Scientist: The site mixes hydrophobic, polar and charged side chains, largely on beta strands, so a binder has to cover greasy patches while giving partners to the polar groups it buries. The target is a dinitrogenase iron-molybdenum cofactor biosynthesis protein from Candidatus Woesearchaeota, and the binder is a nanobody, numbered sequentially along its chain.

Target sequence: MKVVVSAKSNDIKSEVDPRFGRCRYFIIAHIENKVITSIEIIENTAKELEHGAGTKAAEIVAETGAKVLITGRLGPNAIEALSHFGIQAYSATCDINSAIKDFIDEKLKRI

Starting nanobody: QVQLQESGGGLVQAGGSLRLSCAASGRTSGLSNMAWFRQTPGKEREFVAAIIFTIDETLYADSVKGRLTISRGNAKNTVSLQMNVLKPDDTAVYYCAARDSGRDGGYKYWGQGTQVTVSS

Structure prediction before any mutation:
């Protein structure tokens, strides 16, 4: 399973960035049997856009093949775009490792 | 294609140490990760540790944190698993695994495994 997290820095010890479209990085966590077995980090190129950052960020997440996103806040355009790609979003305000554990434990609120 | 060969398994008394090694050969330039998994008969394969080459980070299962250490080996395309303070529960077949940077799968390449047996 792949889970994408909006991140403030390029490190799994980072906090979840509450901004989806304007976050600096996306961290892609690979989960097997409730354990993180690999991570990848990509820059969010949508953060530079004058308009449409949320929609472009949703496209970036979709291109990873992930169907789960952990972030803080979503605007209506981002919600619509994520829904179009079949991506379910969850809210977290903690460090990324804790947010992923909370997702695995079904403790996160769906957006 | 990538081939993985484990070495260093064996029998050790509880509290003892072993060092496992895994050498990768073939088309290794595309590998993003190498990892160790372990399996006991009748149980699902369990993640132990990984080293992620692209960001120079390591990951550990909670059950082995502080006792087992993954690192790059001295030889190119080699990783090691230093295993300290071994317990009978660490008895398993240990598999080396590797992942390329592709987005379509998990760990794609697997060794044949090496037996580690920890006697009490």
């Amino acid at each position: 399973m792949k889970v994408v997290v909006s991140a403030k820095s390029n490190d799994i010890k980072s906090e979840v960035d509450p901004r989806f479209g304007r976050c600096r990085y996306f961290i892609i966590a690979h989960i097997e049997n409730k354990v993180i077995t690999s991570i990848e980090i990509i820059e969010n190129t949508a953060k530079e856009l004058e308009h449409g950052a949320g929609t472009k960020a949703a496209e970036i997440v979709a291109e990873t093949g992930a169907k789960v996103l952990i972030t803080g806040r979503l605007g209506p355009n981002a919600i619509e775009a994520l829904s179009h790609f079949g991506i379910q979003a969850y809210s977290a305000t903690c460090d990324i490792n804790s947010a992923i554990k909370d997702f695995i434990d079904e403790k996160l609120k769906r957006i | 294609q990538v081939q993985l060969q484990e070495s260093g398994g064996g029998l050790v008394q509880a509290g003892g140490s072993l060092r496992l090694s895994c050498a990768a050969s073939g088309r290794t330039s595309g590998l993003s990760n190498m990892a160790w998994f372990r399996q006991t008969p009748g149980k699902e394969r369990e993640f132990v540790a990984a080293i992620i080459f692209t960001i120079d980070e390591t990951l550990y299962a909670d059950s082995v944190k502080g006792r087992l250490t993954i690192s790059r080996g001295n030889a190119k395309n080699t990783v090691s698993l230093q295993m300290n303070v071994l317990k009978p529960d660490d008895t398993a077949v240990y598999y080396c695994a590797a992942r390329d940077s592709g987005r379509d799968g998990g760990y794609k390449y697997w060794g044949q495994g090496t037996q580690v047996t920890v006697s009490s």

Colleague: Nothing here is measured in a lab: every structure and every effect comes from a computer prediction. Each candidate is built on the running best and compared with it.

Scientist: What does R103F+Y107K do in CDR3?

Colleague: Predicted affinity falls. In the starting binder, Arg103 hydrogen-bonds through its backbone to target Lys2, while Tyr107 rests on target Thr37 and bonds to its backbone. The candidate has no reliable placement, and the two substitutions cannot be judged separately.

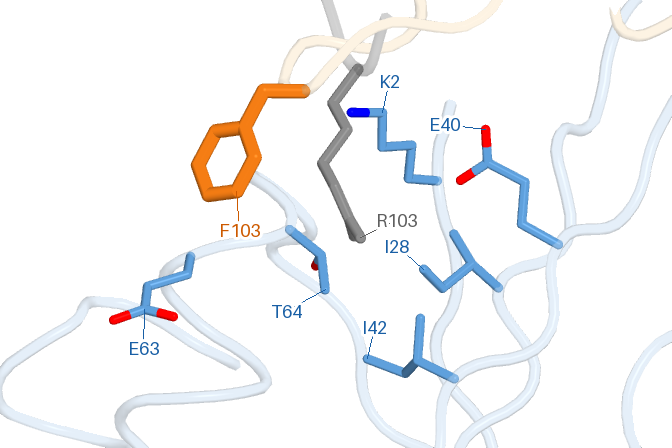
R103F laid onto the earlier pose near target Lys2 and Ile28, with the old side chain gray, the new one orange and target residues blue. These views use one predicted model apiece and draw its polar contacts as dashes; the description keeps to bonds found in a majority of the models.

Scientist: And L59A+R99I?

Colleague: Computed binding goes down sharply, leaving no dependable pose. The binder's CDR2 Leu59 covers target Thr37 and Ser38, and its CDR3 Arg99 bonds to target His30 and forms a salt bridge with Glu40. Alanine offers less surface and isoleucine no charge, so either could be responsible.

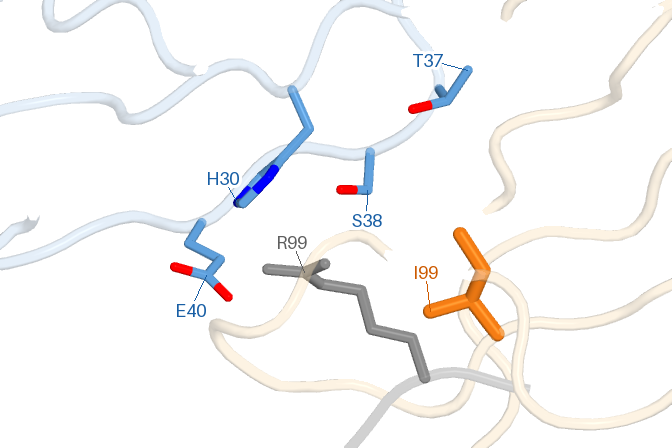
R99I with target His30, Thr37, Ser38 and Glu40.

Scientist: How does A50L+I52L fare in CDR2?

Colleague: It ranks lower. Binder Ala50 only grazes target Thr37, and Ile52 lies against target Ile39. Extra bulk or altered branching might spoil that fit, but the docking is too uncertain to tell.

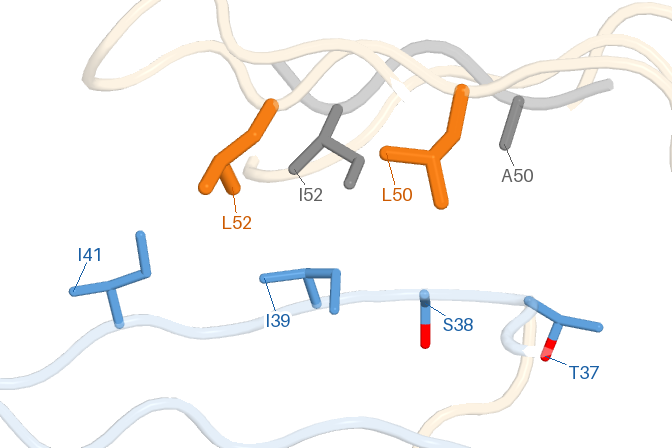
A50L+I52L with target Thr37, Ser38, Ile39 and Ile41.

Scientist: What about R103Y alone?

Colleague: Predicted affinity rises, making this the running best. Tyr103 keeps the backbone bond to target Lys2 and adds packing against target Ile28, Glu63 and Thr64. A ring with a polar tip plausibly suits that mixed surface. Elsewhere, binder Asn33 switches its hydrogen bond from target Ser38 to the Ile39 backbone, and binder Gly105 bonds to Ser38, though Arg99 loses its bond to target His30.

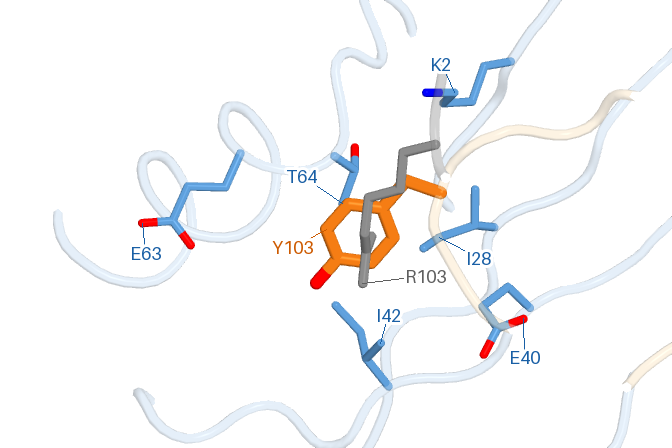
R103Y with target Lys2, Ile28, Glu63 and Thr64.

Scientist: With Tyr103 in place, what does L59T do?

Colleague: Computed binding goes down. Binder Leu59 lies against target Ile36 and Ser38, whereas threonine hydrogen-bonds to the Ile36 backbone. Binder Tyr107 also stops packing on target Thr37. New polar contacts appear, including a salt bridge from binder Glu57 to target Lys13, but apparently do not repay the lost packing.

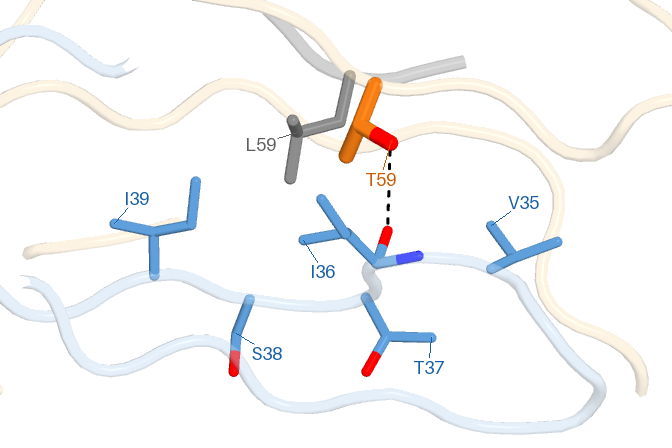
L59T beside target Val35 through Ile39.

Scientist: How does D104E+Y107F compare?

Colleague: It ranks far lower, with no trustworthy pose. In CDR3, Asp104 merely brushes target His30, while Tyr107 bonds to the target's Thr37 backbone. Phenylalanine lacks the hydroxyl for that bond, a plausible cause, although the longer acid at 104 could also contribute.

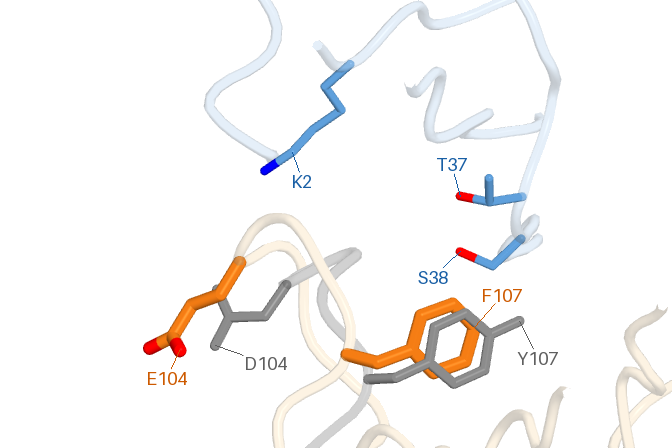
D104E+Y107F with target Lys2, Thr37 and Ser38.

Scientist: And N33L, in CDR1?

Colleague: Predicted affinity falls steeply. Binder Asn33 hydrogen-bonds to the backbone of target Ile39. Leucine is similar in size but has no amide, so it may leave that backbone without a partner. The candidate finds no convincing position.

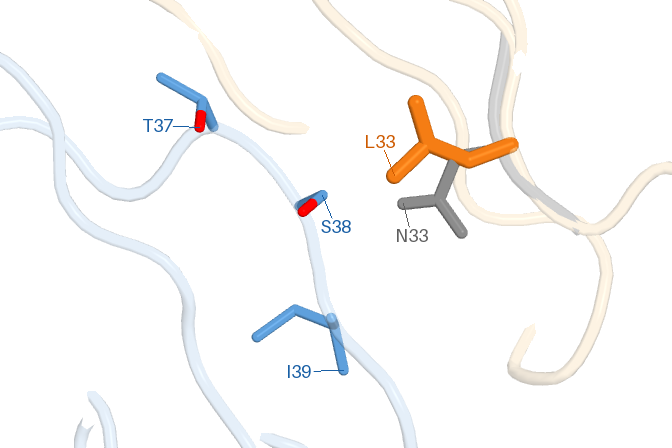
N33L laid onto the earlier pose beside target Thr37, Ser38 and Ile39.

Scientist: What happens with S101P in CDR3?

Colleague: That one ranks lower. Serine and proline both make only glancing contact with target Glu40. Binder Ile55 regains a contact with target Ile39, but Asn33 loses its bond to that residue's backbone. Proline's rigidity may disturb the neighboring loops.

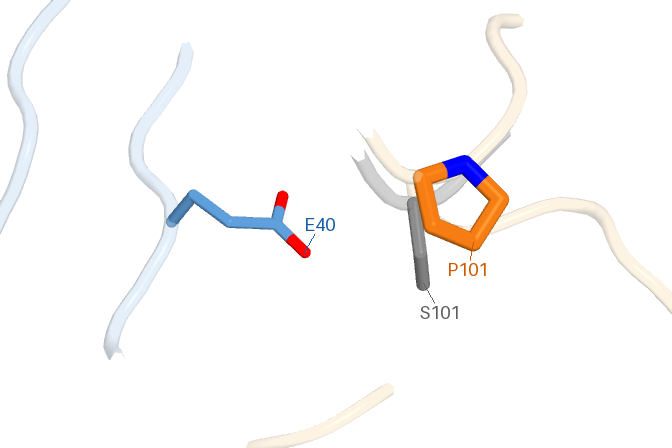
S101P beside target Glu40.

Scientist: What about I55T in CDR2?

Colleague: Computed binding goes down a long way, and the pose becomes unreliable. Binder Ile55 sits against target Asn10 and Ile41. Threonine is smaller and more polar, so it probably covers Ile41 poorly.

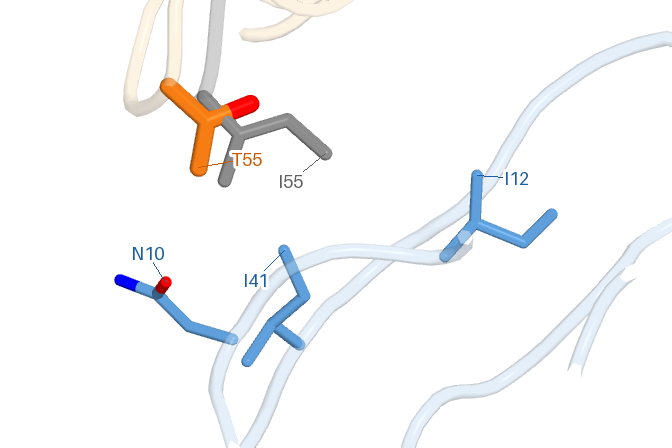
I55T with target Asn10, Ile12 and Ile41.

Scientist: And Y107E?

Colleague: It ranks much lower, without a credible docking. Besides its hydrogen bond, binder Tyr107 lays its ring over target Thr37 and Ser38. Glutamate likely loses that packing and brings a charge that is costly to bury.

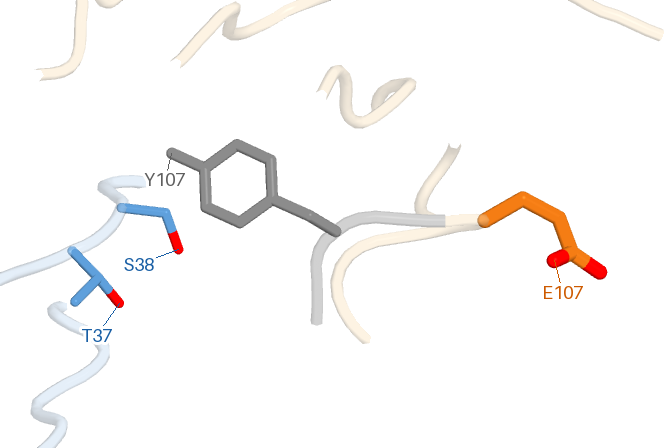
Y107E laid onto the earlier pose beside target Thr37 and Ser38.

Scientist: What comes of E57N+T58E in CDR2?

Colleague: Predicted affinity rises, and both substitutions join the running best. Binder Glu57 sits near target Asp11, acid against acid, whereas neutral Asn57 lightly touches Asp11 and Ile12. Position 58 has no consistent target contact before or after, and binder Ser32 gains a bond to target Glu40. Relief of repulsion is a reasonable guess, but neither substitution is tested alone.

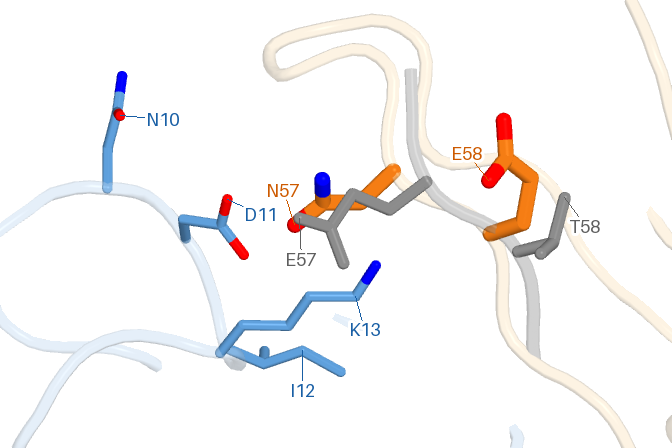
E57N+T58E near target Asn10, Asp11, Ile12 and Lys13.

Scientist: On that background, what does Y107L do?

Colleague: Computed binding goes down heavily, with no settled pose. Leucine is hydrophobic, but it offers neither Tyr107's flat ring against target Thr37 and Ser38 nor its hydroxyl. Every replacement tried here lacks that phenol group, which suggests it matters.

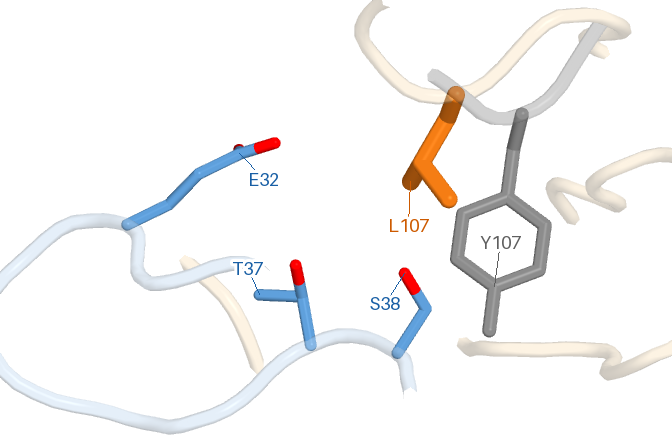
Y107L with target Glu32, Thr37 and Ser38.

Scientist: How about L59I+G102L?

Colleague: The pair ranks far lower and cannot be placed with confidence. Binder Leu59 now spans target Ile36 through Ile39, and CDR3 Gly102 just skims target Glu40. Isoleucine branches closer to the backbone, and leucine adds bulk where there was none. Either might upset the fit.

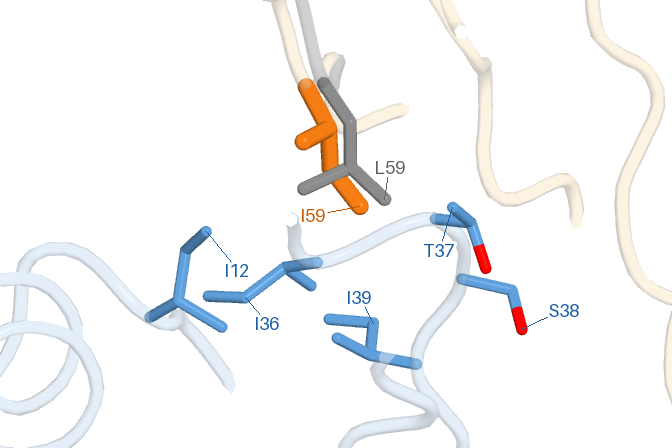
L59I with target Ile12 and Ile36 through Ile39.

Scientist: And S101Y?

Colleague: Predicted affinity falls substantially. Tyrosine presses against target Glu40, which serine hardly reaches, and binder Asp104 gains a salt bridge to target Lys2. However, binder Tyr103 loses its contacts with target Lys2 and Ile28, and Asn33 loses its bond to the target's Ile39 backbone. The ring seems to win contacts by displacing more useful ones.

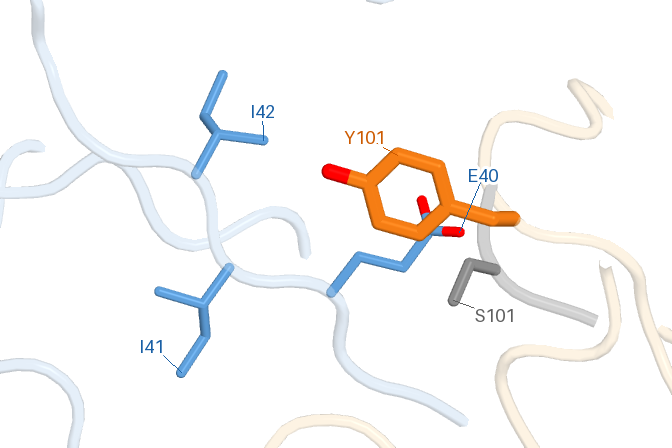
S101Y with target Glu40, Ile41 and Ile42.

Scientist: What does R99H do?

Colleague: Computed binding goes down markedly, and the placement is uncertain. Binder Arg99 forms a salt bridge with target Glu40. Histidine is shorter and mostly neutral, so it probably cannot maintain that pairing.

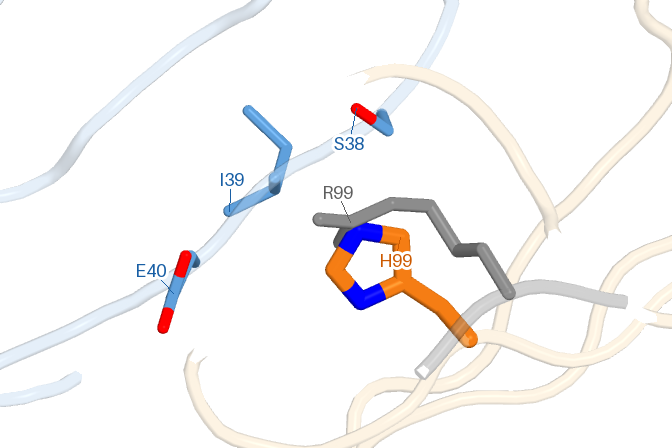
R99H with target Ser38, Ile39 and Glu40.

Scientist: And R99G?

Colleague: It also ranks far lower, again without a reliable pose. Glycine leaves no side chain to meet target Glu40 and may loosen the loop. Together with the isoleucine and histidine candidates, this suggests a need for a long, positive side chain.

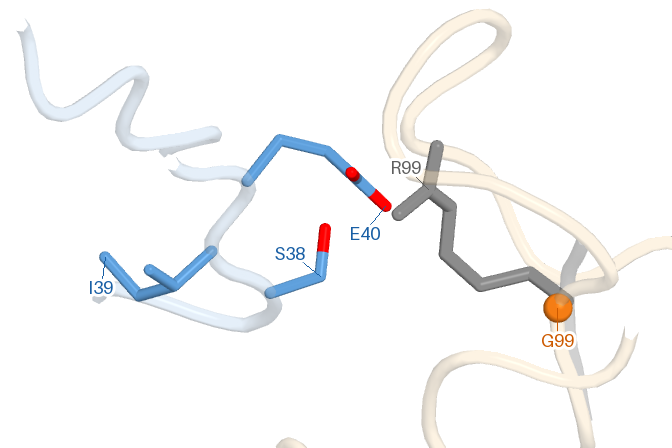
R99G laid onto the earlier pose beside target Ser38, Ile39 and Glu40.

Scientist: What is the effect of I55F?

Colleague: Predicted affinity rises, so Phe55 enters the running best. It keeps isoleucine's contacts with target Asn10 and Ile41 and also reaches target Tyr25. Nearby, binder Asn57 gains a bond to the target's Asn10 backbone and packs against Asp11 and Ile39. Considering the threonine result too, this patch appears to reward more hydrophobic surface.

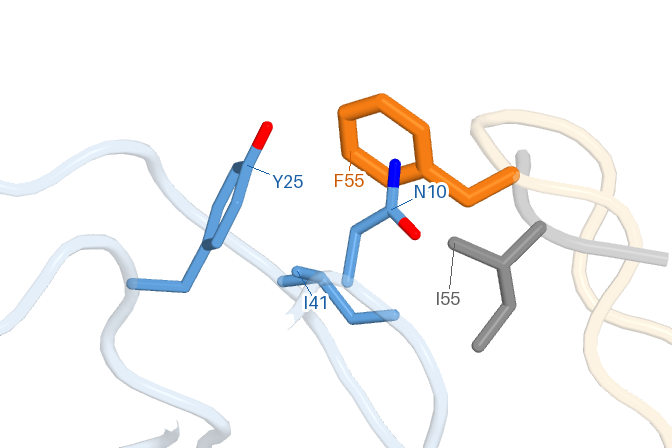
I55F with target Asn10, Tyr25 and Ile41.

Scientist: And G102Y?

Colleague: Computed binding goes down by a wide margin. Tyrosine retains the backbone bond that Gly102 now makes to target Glu40, and adds packing on Glu40 and Ile42. But binder Ser32 and Arg99 lose, respectively, a hydrogen bond and packing with Glu40, and Asn33 trades the target's Ile39 backbone for Ser38. The ring may crowd this polar network.

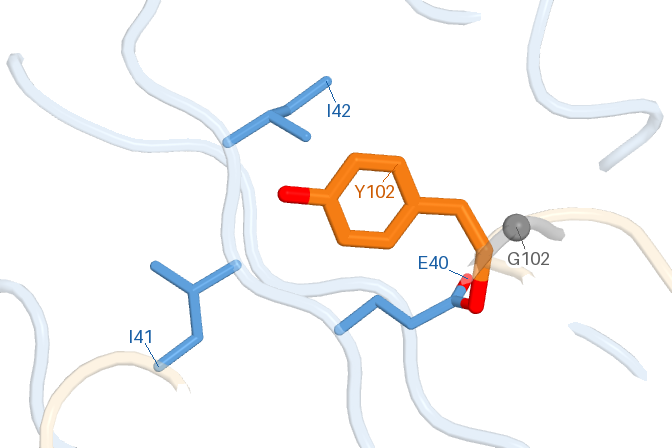
G102Y with target Glu40, Ile41 and Ile42.

Scientist: Which design comes out best overall?

Colleague: The one carrying I55F+E57N+T58E+R103Y. It ranks far higher than the start, and its interface is predicted with confidence.

Final sequence: QVQLQESGGGLVQAGGSLRLSCAASGRTSGLSNMAWFRQTPGKEREFVAAIIFTFDNELYADSVKGRLTISRGNAKNTVSLQMNVLKPDDTAVYYCAARDSGYDGGYKYWGQGTQVTVSS

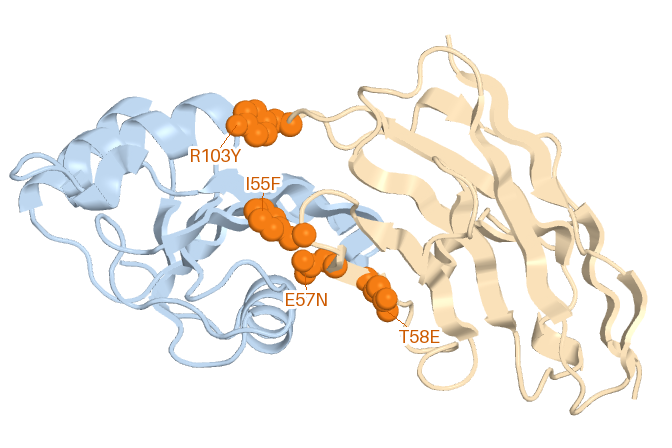
The final complex, with the target pale blue, the binder pale orange and side chains that differ from the start as orange spheres.

Scientist: So what does this target want from a binder?

Colleague: The predictions favor hydrogen bonds along the target strand from Thr37 to Glu40, with packing on either side. On the binder, that means a tyrosine at 107 for target Thr37, an asparagine at 33 for the Ile39 backbone, and an arginine at 99 for Glu40, supported by Ser32 and the backbones of Gly102 and Gly105.

For packing, they favor aromatic rings at binder positions 55, against target Tyr25 and Ile41, and 103, against target Glu63 and Thr64. Leucine at 59 covers the strand, alongside binder Ile52 and framework Phe47. A neutral amide at 57 appears to suit the target loop around Asp11, though it arrives together with Glu58.

The predictions argue against small polar residues at binder positions 55 and 59, against replacing Asn33, Arg99 or Tyr107, and against proline at 101 or bulk at 101 and 102. An added contact seems to help only when the hydrogen-bond network and packing around it largely survive.